# Edits to an antibody Fv against ribosomal protein S24e

A protein surface made of a strand and a neighbouring helix, both rich in lysine and glutamate, poses a mixed chemical problem. Its backbone and charged groups are well served by water, so a binder must compensate for each one it covers. The target here, 30S ribosomal protein S24e from a Candidatus Woesearchaeota archaeon, presents such a site.

Target sequence: MELIVKNEKENGLLGRKEVTGTLAFSERTPSNKEVTEALSKKFNVPTEQVTVKHIYGSFGGITGTFDAHIYSSKEQMKKVEPKKKEKKADANAPAAK

Starting antibody Fv: VH: QVQLVQSGAEVKKPGSSVKVSCKASGGTFIGDEYSWVRQAPGQGLEWMGWITRSSGKTNYAQKFQGRVIITADESSNTAYMELNSLKSEDTAVYYCAKTIFIIIFDGSVSEIRVLDIWGQGTMVTVSS VL: DIVLTQTPLSLPVSLGDQASISCRSSQSLVDSNGYTYLHWYLQKPGQSPKLLIYKVSKRFSGVPDRFSGSGSGTDFTLKISRVEAEDLGVYFCSQLGSNDPGTFGAGTKLELK

Predicted complex (target, then binder):
């Protein structure tokens, strides 16, 4: 896998670096894990501070694009990144389950 | 899009110094590593050095070691190159250029540096 | 320093010709991971240089497929299959190693006959 970091933007308000770029691959679109590990090593941050938002393949399947966020700390990432949505328990809802 | 805008042309006497600025503007994206390359009239390209803005780390070509100082100002998104003890052979167009990193990941990481976006160049003329 | 020697220094062509430009390195450009750090730039008249080819043979984004790079070790070639007017200018080979100073070849001027 080749990963080109084309653009970097500091977002001081959110405590993150916003990066975009391109991917080149020979067999399959790289996984989130593979892109996360490459960015973690490039930016010298733990993998848990890297959030790959999107990976898009191109027609023909040998190139793609990505966007990702690289946080200044794990605490800042947890504060900013969407969490798994929890349904509010309705006090009057039937106890179904 | 990132755009690199350099300071204007300068005429200098031998033995003096010049400081060229390179401002990243025109967009929200800024690279972290910038190189300085010069081109004497009718000649090829000569790499002078680079800076990592986030750390302030520099790397200078041996030919310029002791004469070149590369700095950056994070608050203004501006890099600077200062060349001291100017000689007539320092007459050239001086370019700043943004590095992009090509990451090769195959179980280990390899990193290739290439120069993507170049400033418009700054003519520095050294004459007596 | 790594010396890059380009030949020819001037290459007169007609539009539609194939062009071939050579770059020779004073030492191997292969790193410890087996990757080769040889790149090509084009400087059109009155413009700043632009990246064409990286890592010997990879075309940079937006570069037409009439440009191809090849070579290994110390000997490298840039080919243009059908020269167009927009291809005229000076071609530079370049190397950048880890912590080593980057160097450029002297350039090859591609010009009309």
């Amino acid at each position: 896998m080749e990963l080109i970091v084309k653009n970097e933007k500091e977002n001081g308000l959110l405590g993150r670096k916003e990066v975009t770029g391109t991917l080149a691959f020979s067999e399959r679109t790289p996984s989130n894990k593979e892109v996360t590990e490459a960015l973690s090593k490039k930016f010298n941050v733990p993998t848990e501070q890297v959030t790959v938002k999107h990976i898009y393949g191109s027609f023909g399947g040998i190139t793609g694009t990505f966007d990702a966020h690289i946080y200044s700390s794990k605490e800042q990432m947890k504060k900013v990144e969407p969490k798994k949505k929890e349904k509010k328990a309705d006090a009057n809802a039937p106890a179904a389950k | 899009q990132v755009q690199l805008v350099q300071s204007g042309a300068e005429v200098k006497k031998p033995g003096s110094s010049v400081k060229v600025s390179c401002k990243a503007s025109g967009g929200t994206f800024i690279g972290d590593e910038y190189s300085w390359v010069r081109q004497a009239p009718g000649q090829g390209l000569e790499w002078m050095g680079w800076i990592t803005r986030s750390s302030g780390k520099t790397n200078y070509a041996q030919k310029f070691q002791g004469r070149v100082i590369i700095t950056a100002d994070e608050s203004s998104n501006t890099a600077y190159m200062e060349l001291n003890s100017l000689k007539s052979e320092d007459t050239a167009v001086y370019y700043c250029a943004k590095t992009i990193f090509i990451i090769i990941f195959d179980g280990s990481v390899s990193e290739i540096r290439v120069l993507d976006i170049w400033g418009q160049g700054t003519m520095v003329t050294v004459s007596s | 320093d790594i010396v890059l020697t380009q030949t020819p220094l001037s290459l007169p062509v007609s539009l539609g010709d194939q062009a071939s430009i050579s770059c020779r390195s004073s030492q191997s450009l292969v790193d410890s991971n087996g990757y080769t750090y040889l790149h090509w730039y084009l400087q059109k008249p009155g413009q700043s240089p632009k990246l064409l080819i990286y890592k010997v043979s990879k075309r940079f984004s937006g570069v037409p497929d009439r440009f191809s790079g090849s070579g290994s070790g110390t000997d490298f070639t840039l080919k243009i299959s059908r020269v167009e007017a927009e291809d005229l200018g000076v071609y530079f080979c370049s190397q950048l190693g880890s912590n080593d100073p980057g160097t450029f070849g002297a350039g090859t001027k591609l010009e009309l006959k």

Residues are numbered sequentially along each chain, without an antibody numbering scheme. All structures and outcomes described here are model predictions, and none comes from experiment.

At the start, heavy-chain F101, I103 and F105 in CDR-H3 form backbone hydrogen bonds with target V5, L3 and M1, respectively. Each round edits the incumbent, the best design so far.

## Round 1: light-chain S98->A

Light-chain S98, in CDR-L3, has no lasting contact with the target. The predicted effect of S98->A on binding, judged against the incumbent, is neutral. Alanine is equally unengaged, which probably explains the result, and the edit is not kept.

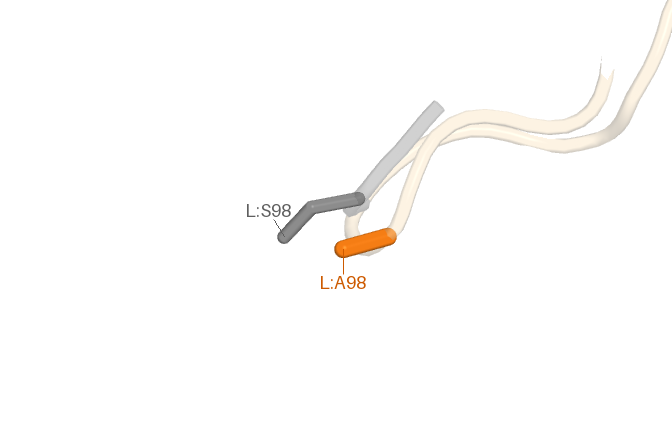
Light-chain S98->A, with the old side chain (gray) overlaid on the new (orange); target residues, blue elsewhere, are too distant to appear. In every panel, a dashed line is a polar contact in that particular model; the discussion ignores those that don't recur across predictions.

## Round 2: heavy-chain F101->Y

Besides pairing with target V5, heavy-chain F101 rests against target K42 in the helix. F101->Y is expected to weaken the complex greatly and is discarded. The variant cannot be placed reliably, so its contacts are unknown. The space beside the helix may not accommodate an added polar hydroxyl.

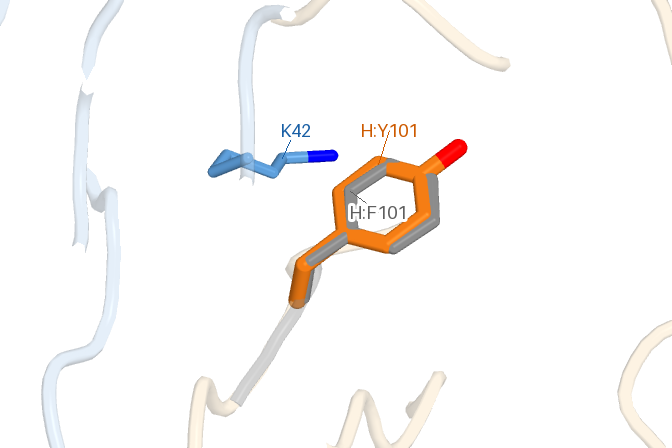
Heavy-chain F101->Y beside target K42.

## Round 3: heavy-chain I104->D

Heavy-chain I104, in CDR-H3, lies against target E2. Between the incumbent and the I104->D variant, the better predicted binder is the incumbent, by far. No trustworthy complex emerges. Aspartate plausibly repels the glutamate, and it is also less suited than isoleucine to an extended backbone.

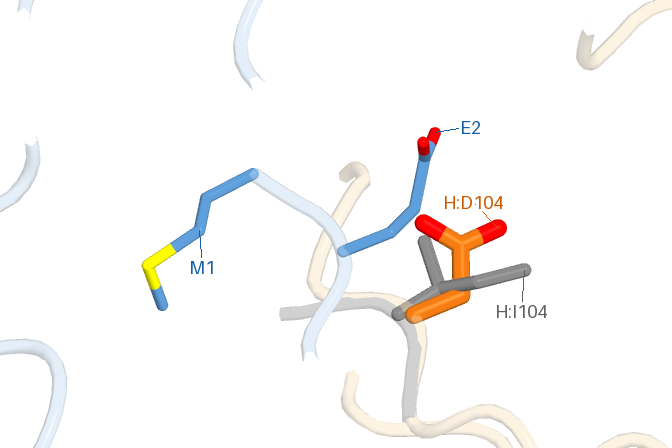
Heavy-chain I104->D with target M1 and E2.

## Round 4: heavy-chain I103->A

The side chain of heavy-chain I103 touches target L3 and K42, bridging strand and helix. I103->A sharply weakens modelled binding and is rejected. The binding geometry becomes uncertain, but a lone methyl group would presumably leave that nonpolar bridge incomplete.

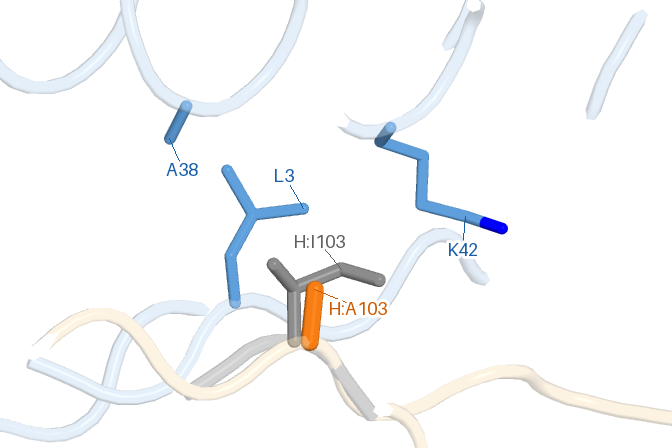
Heavy-chain I103->A among target L3, A38 and K42.

## Round 5: heavy-chain I100->N

Heavy-chain I100, in CDR-H3, only grazes target I4, V5 and K6. I100->N leaves the predicted hold on the target looser, and the incumbent stays.

Asparagine gains a hydrogen bond to the backbone of target V5, but heavy-chain I30, K98 and F101 lose theirs to the backbone of target E8, K6 and V5, respectively. The amide may compete with the existing strand pairing.

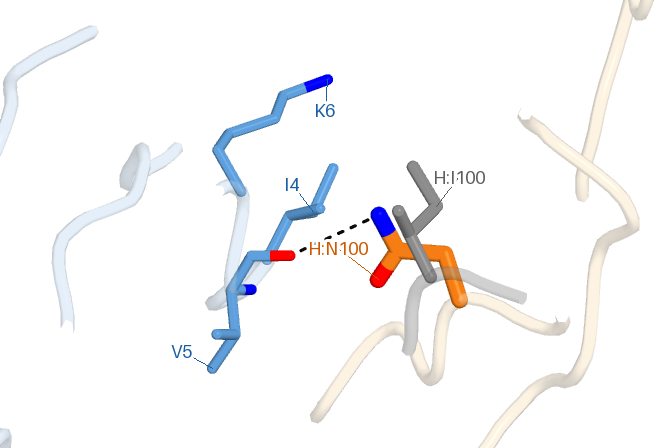
Heavy-chain I100->N along target I4, V5 and K6.

## Round 6: heavy-chain F105->L

Heavy-chain F105 contacts target M1, E37 and A38. The computed effect of F105->L on binding is an improvement, and the variant becomes the incumbent.

Leucine keeps the backbone bond and packing with target M1, while exchanging the helix contacts for target E2, L3 and P30. Heavy-chain I100 also settles against target K6, and heavy-chain I102 against target E2. The smaller side chain seems to let the loop sit closer along the strand.

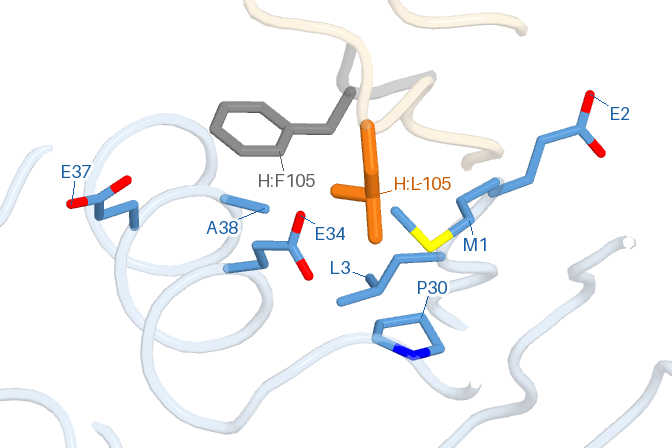
Heavy-chain F105->L with target M1, E2, L3, P30, E34, E37 and A38.

## Round 7: heavy-chain I104->V

In this incumbent, heavy-chain I104 merely brushes target M1 and E2. I104->V is expected to weaken the complex, so isoleucine remains.

Valine packs against target E2, but heavy-chain L105 loses target E2 and L3, and heavy-chain I100 loses target K6. Since valine preserves branching at the beta carbon, isoleucine's additional nonpolar bulk may be what helps position the loop.

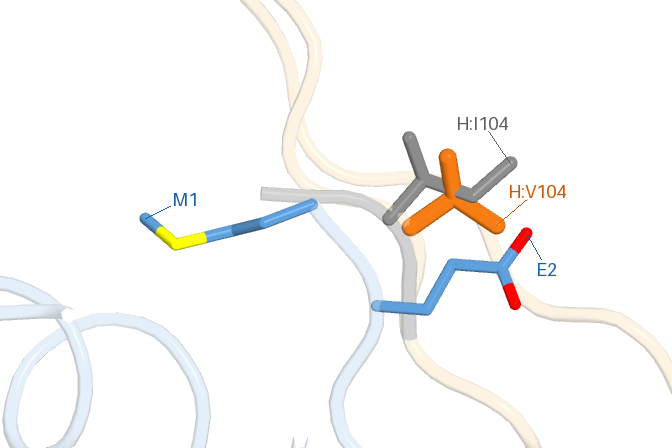
Heavy-chain I104->V next to target M1 and E2.

## Round 8: light-chain F60->Y

Light-chain F60, in CDR-L2, makes marginal contact with target K6. Of the incumbent and the F60->Y variant, neither is predicted to bind better, and the incumbent stands. The new hydroxyl hydrogen-bonds to that lysine, perhaps only replacing a bond that water would supply.

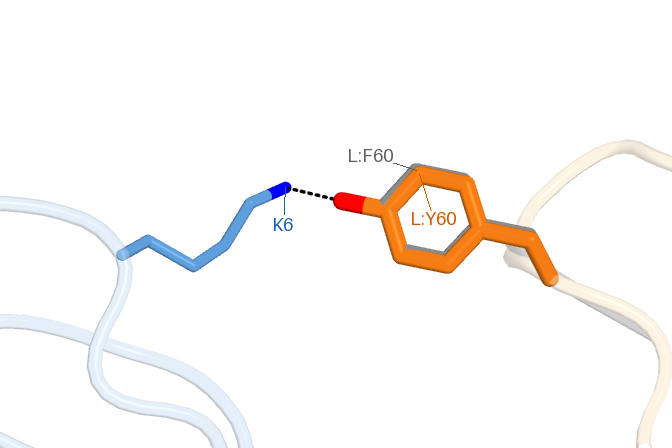
Light-chain F60->Y near target K6.

## Round 9: light-chain Y54->S

Light-chain Y54, a framework residue, lies against target E2 and hydrogen-bonds to it. Y54->S greatly weakens predicted binding and is dropped.

Serine makes no stable target contact. Heavy-chain L105 also loses target E2, L3 and P30, although heavy-chain I103 gains target A38. Tyrosine's reach and ring probably steady this end of the strand in a way that a short polar side chain cannot.

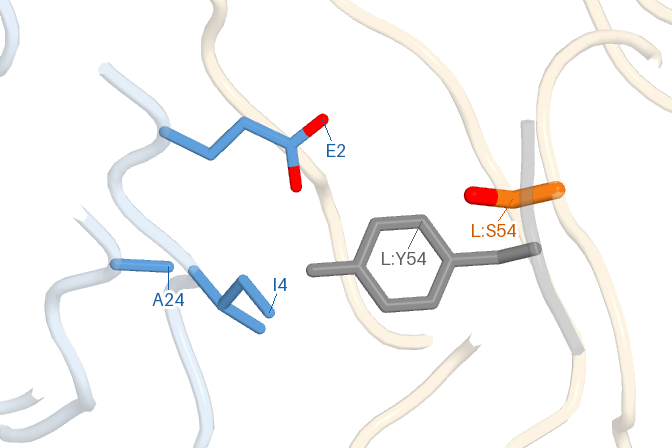
Light-chain Y54->S with target E2, I4 and A24.

## Round 10: heavy-chain I100->W

Heavy-chain I100 now sits against target I4 and K6. I100->W leaves the modelled hold far looser and is not retained. There is no dependable structure to inspect, though the indole may crowd the paired strands. Together with the asparagine result, this suggests a preference for a moderately sized aliphatic residue.

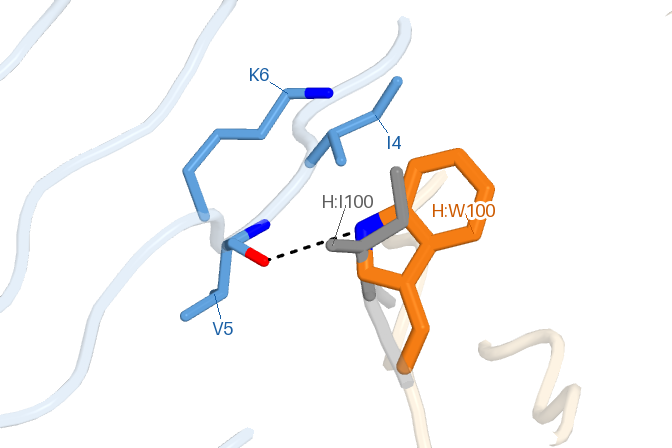
Heavy-chain I100->W beside target I4, V5 and K6.

## Round 11: heavy-chain D116->S

Heavy-chain D116, near the base of CDR-H3, scarcely reaches target K6. The predicted effect of D116->S on binding is a large reduction, and aspartate stays. The variant's placement is unresolved, and so faint a contact does not explain the loss. The charge may attract the lysine or help organize the loop.

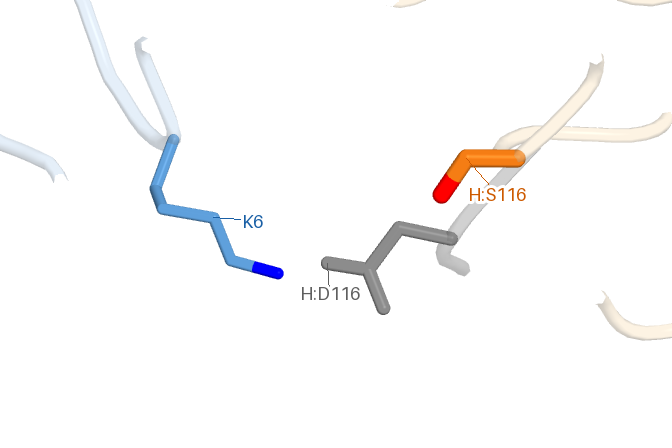
Heavy-chain D116->S with target K6.

## Round 12: heavy-chain F101->W

Heavy-chain F101 still pairs with target V5 and leans on target K42. F101->W is expected to weaken the complex severely and is set aside. No reliable arrangement is found. Tryptophan and tyrosine both add size and a polar group, so aromatic character alone appears insufficient here.

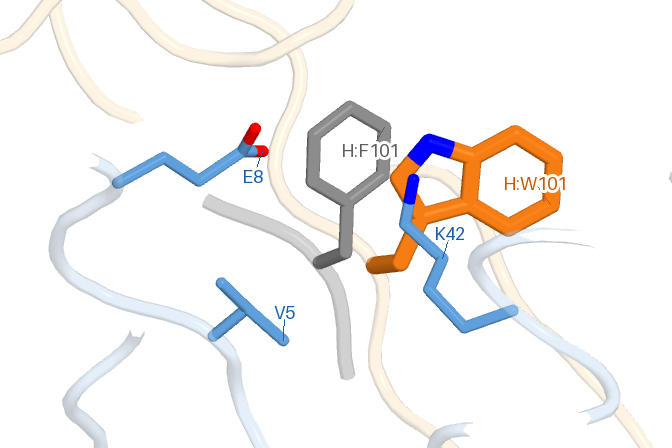
Heavy-chain F101->W among target V5, E8 and K42.

## Round 13: heavy-chain I30->T

Heavy-chain I30, in CDR-H1, shares a backbone hydrogen bond with target E8. Between the incumbent and the I30->T variant, the better predicted binder is the variant, which is carried forward.

Threonine retains that bond and both packs against and hydrogen-bonds to target N7. Elsewhere, heavy-chain D116 forms a salt bridge with target K6, and heavy-chain V109 meets target A38. A small, branched side chain bearing a hydroxyl likely suits the asparagine amide better than a hydrocarbon does.

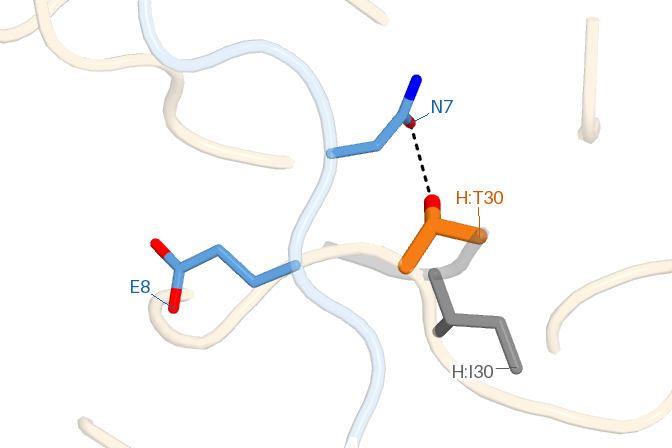
Heavy-chain I30->T beside target N7 and E8.

## Round 14: light-chain K55->Y

Light-chain K55, in CDR-L2, forms a salt bridge with target E2. K55->Y weakens computed binding and is rejected. Tyrosine finds no persistent target partner. Light-chain K58 takes up a salt bridge to the same glutamate, apparently without fully compensating.

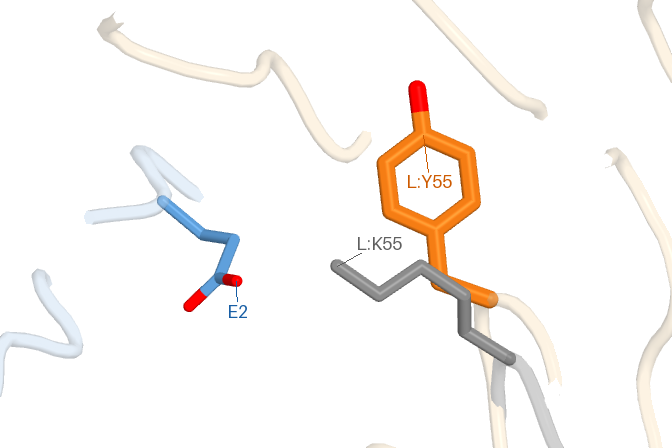
Light-chain K55->Y near target E2.

## Round 15: heavy-chain F29->L

Heavy-chain F29, in CDR-H1, now only skims target E8. F29->L leaves the predicted hold about as it was, and the incumbent is retained. Leucine touches that residue just as lightly, suggesting that the ring contributes little to the interface.

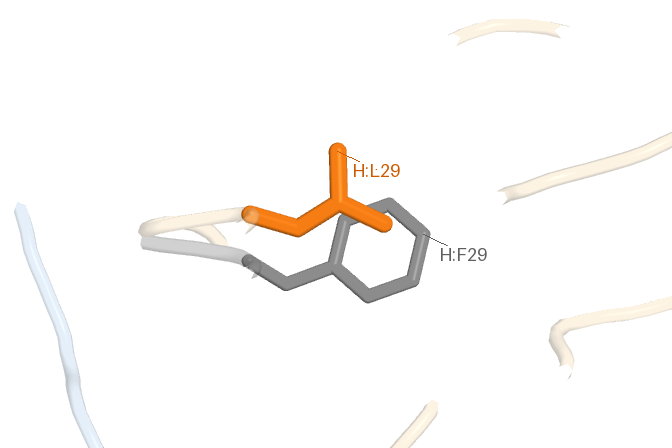
Heavy-chain F29->L, with no target residue near enough to be drawn.

## Round 16: heavy-chain I103->M

Heavy-chain I103 continues to span target L3 and K42. The modelled effect of I103->M on binding is a large reduction, so the edit is discarded.

Methionine preserves both contacts and the backbone bond, so local contacts do not explain the result. Farther away, heavy-chain T30 loses its interactions with target N7, and heavy-chain L105 trades target E2 for A38. As alanine also fares poorly, isoleucine's combination of bulk and branching may keep the loop aligned.

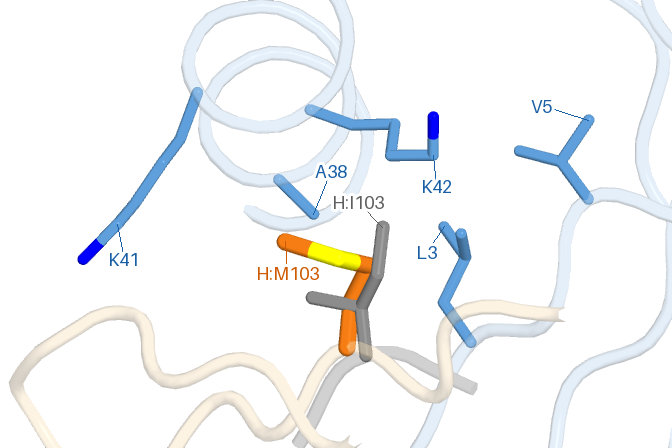
Heavy-chain I103->M among target L3, V5, A38, K41 and K42.

## The resulting design

The best design carries heavy-chain F105->L and I30->T. It is predicted to bind far better than the starting Fv, with moderate confidence in the modelled interface.

Final sequence: VH: QVQLVQSGAEVKKPGSSVKVSCKASGGTFTGDEYSWVRQAPGQGLEWMGWITRSSGKTNYAQKFQGRVIITADESSNTAYMELNSLKSEDTAVYYCAKTIFIIILDGSVSEIRVLDIWGQGTMVTVSS VL: DIVLTQTPLSLPVSLGDQASISCRSSQSLVDSNGYTYLHWYLQKPGQSPKLLIYKVSKRFSGVPDRFSGSGSGTDFTLKISRVEAEDLGVYFCSQLGSNDPGTFGAGTKLELK

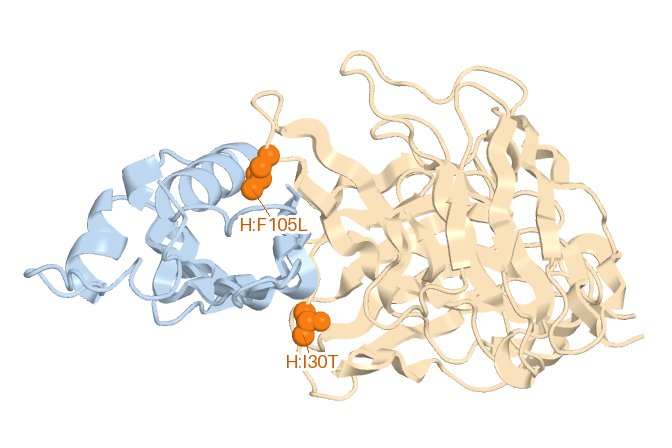
The final complex, with the target pale blue, the binder pale orange and the side chains from heavy-chain I30->T and F105->L as orange spheres.

## What the target asks of a binder

The predictions favor an extended CDR-H3 whose backbone pairs with target M1, L3 and V5, supported by closely fitted nonpolar side chains. Among the residues tried, the heavy chain does best with isoleucine at 100, 103 and 104, phenylalanine at 101 and leucine at 105.

Around this core they favor specific polar partners: light-chain Y54 and K55 for target E2, heavy-chain T30 for target N7, and heavy-chain D116 near target K6. Heavy-chain K98 and I102 also engage the strand, and heavy-chain V109 and E111 the helix, but no edit tests them.

The predictions argue against enlarging heavy-chain 100 or 101, reshaping heavy-chain 103 or 104, placing an acid beside target E2, or removing the partners of target E2 and K6. A new hydrogen bond is not enough in itself, and appears most useful where it adds to the strand pairing while leaving it intact.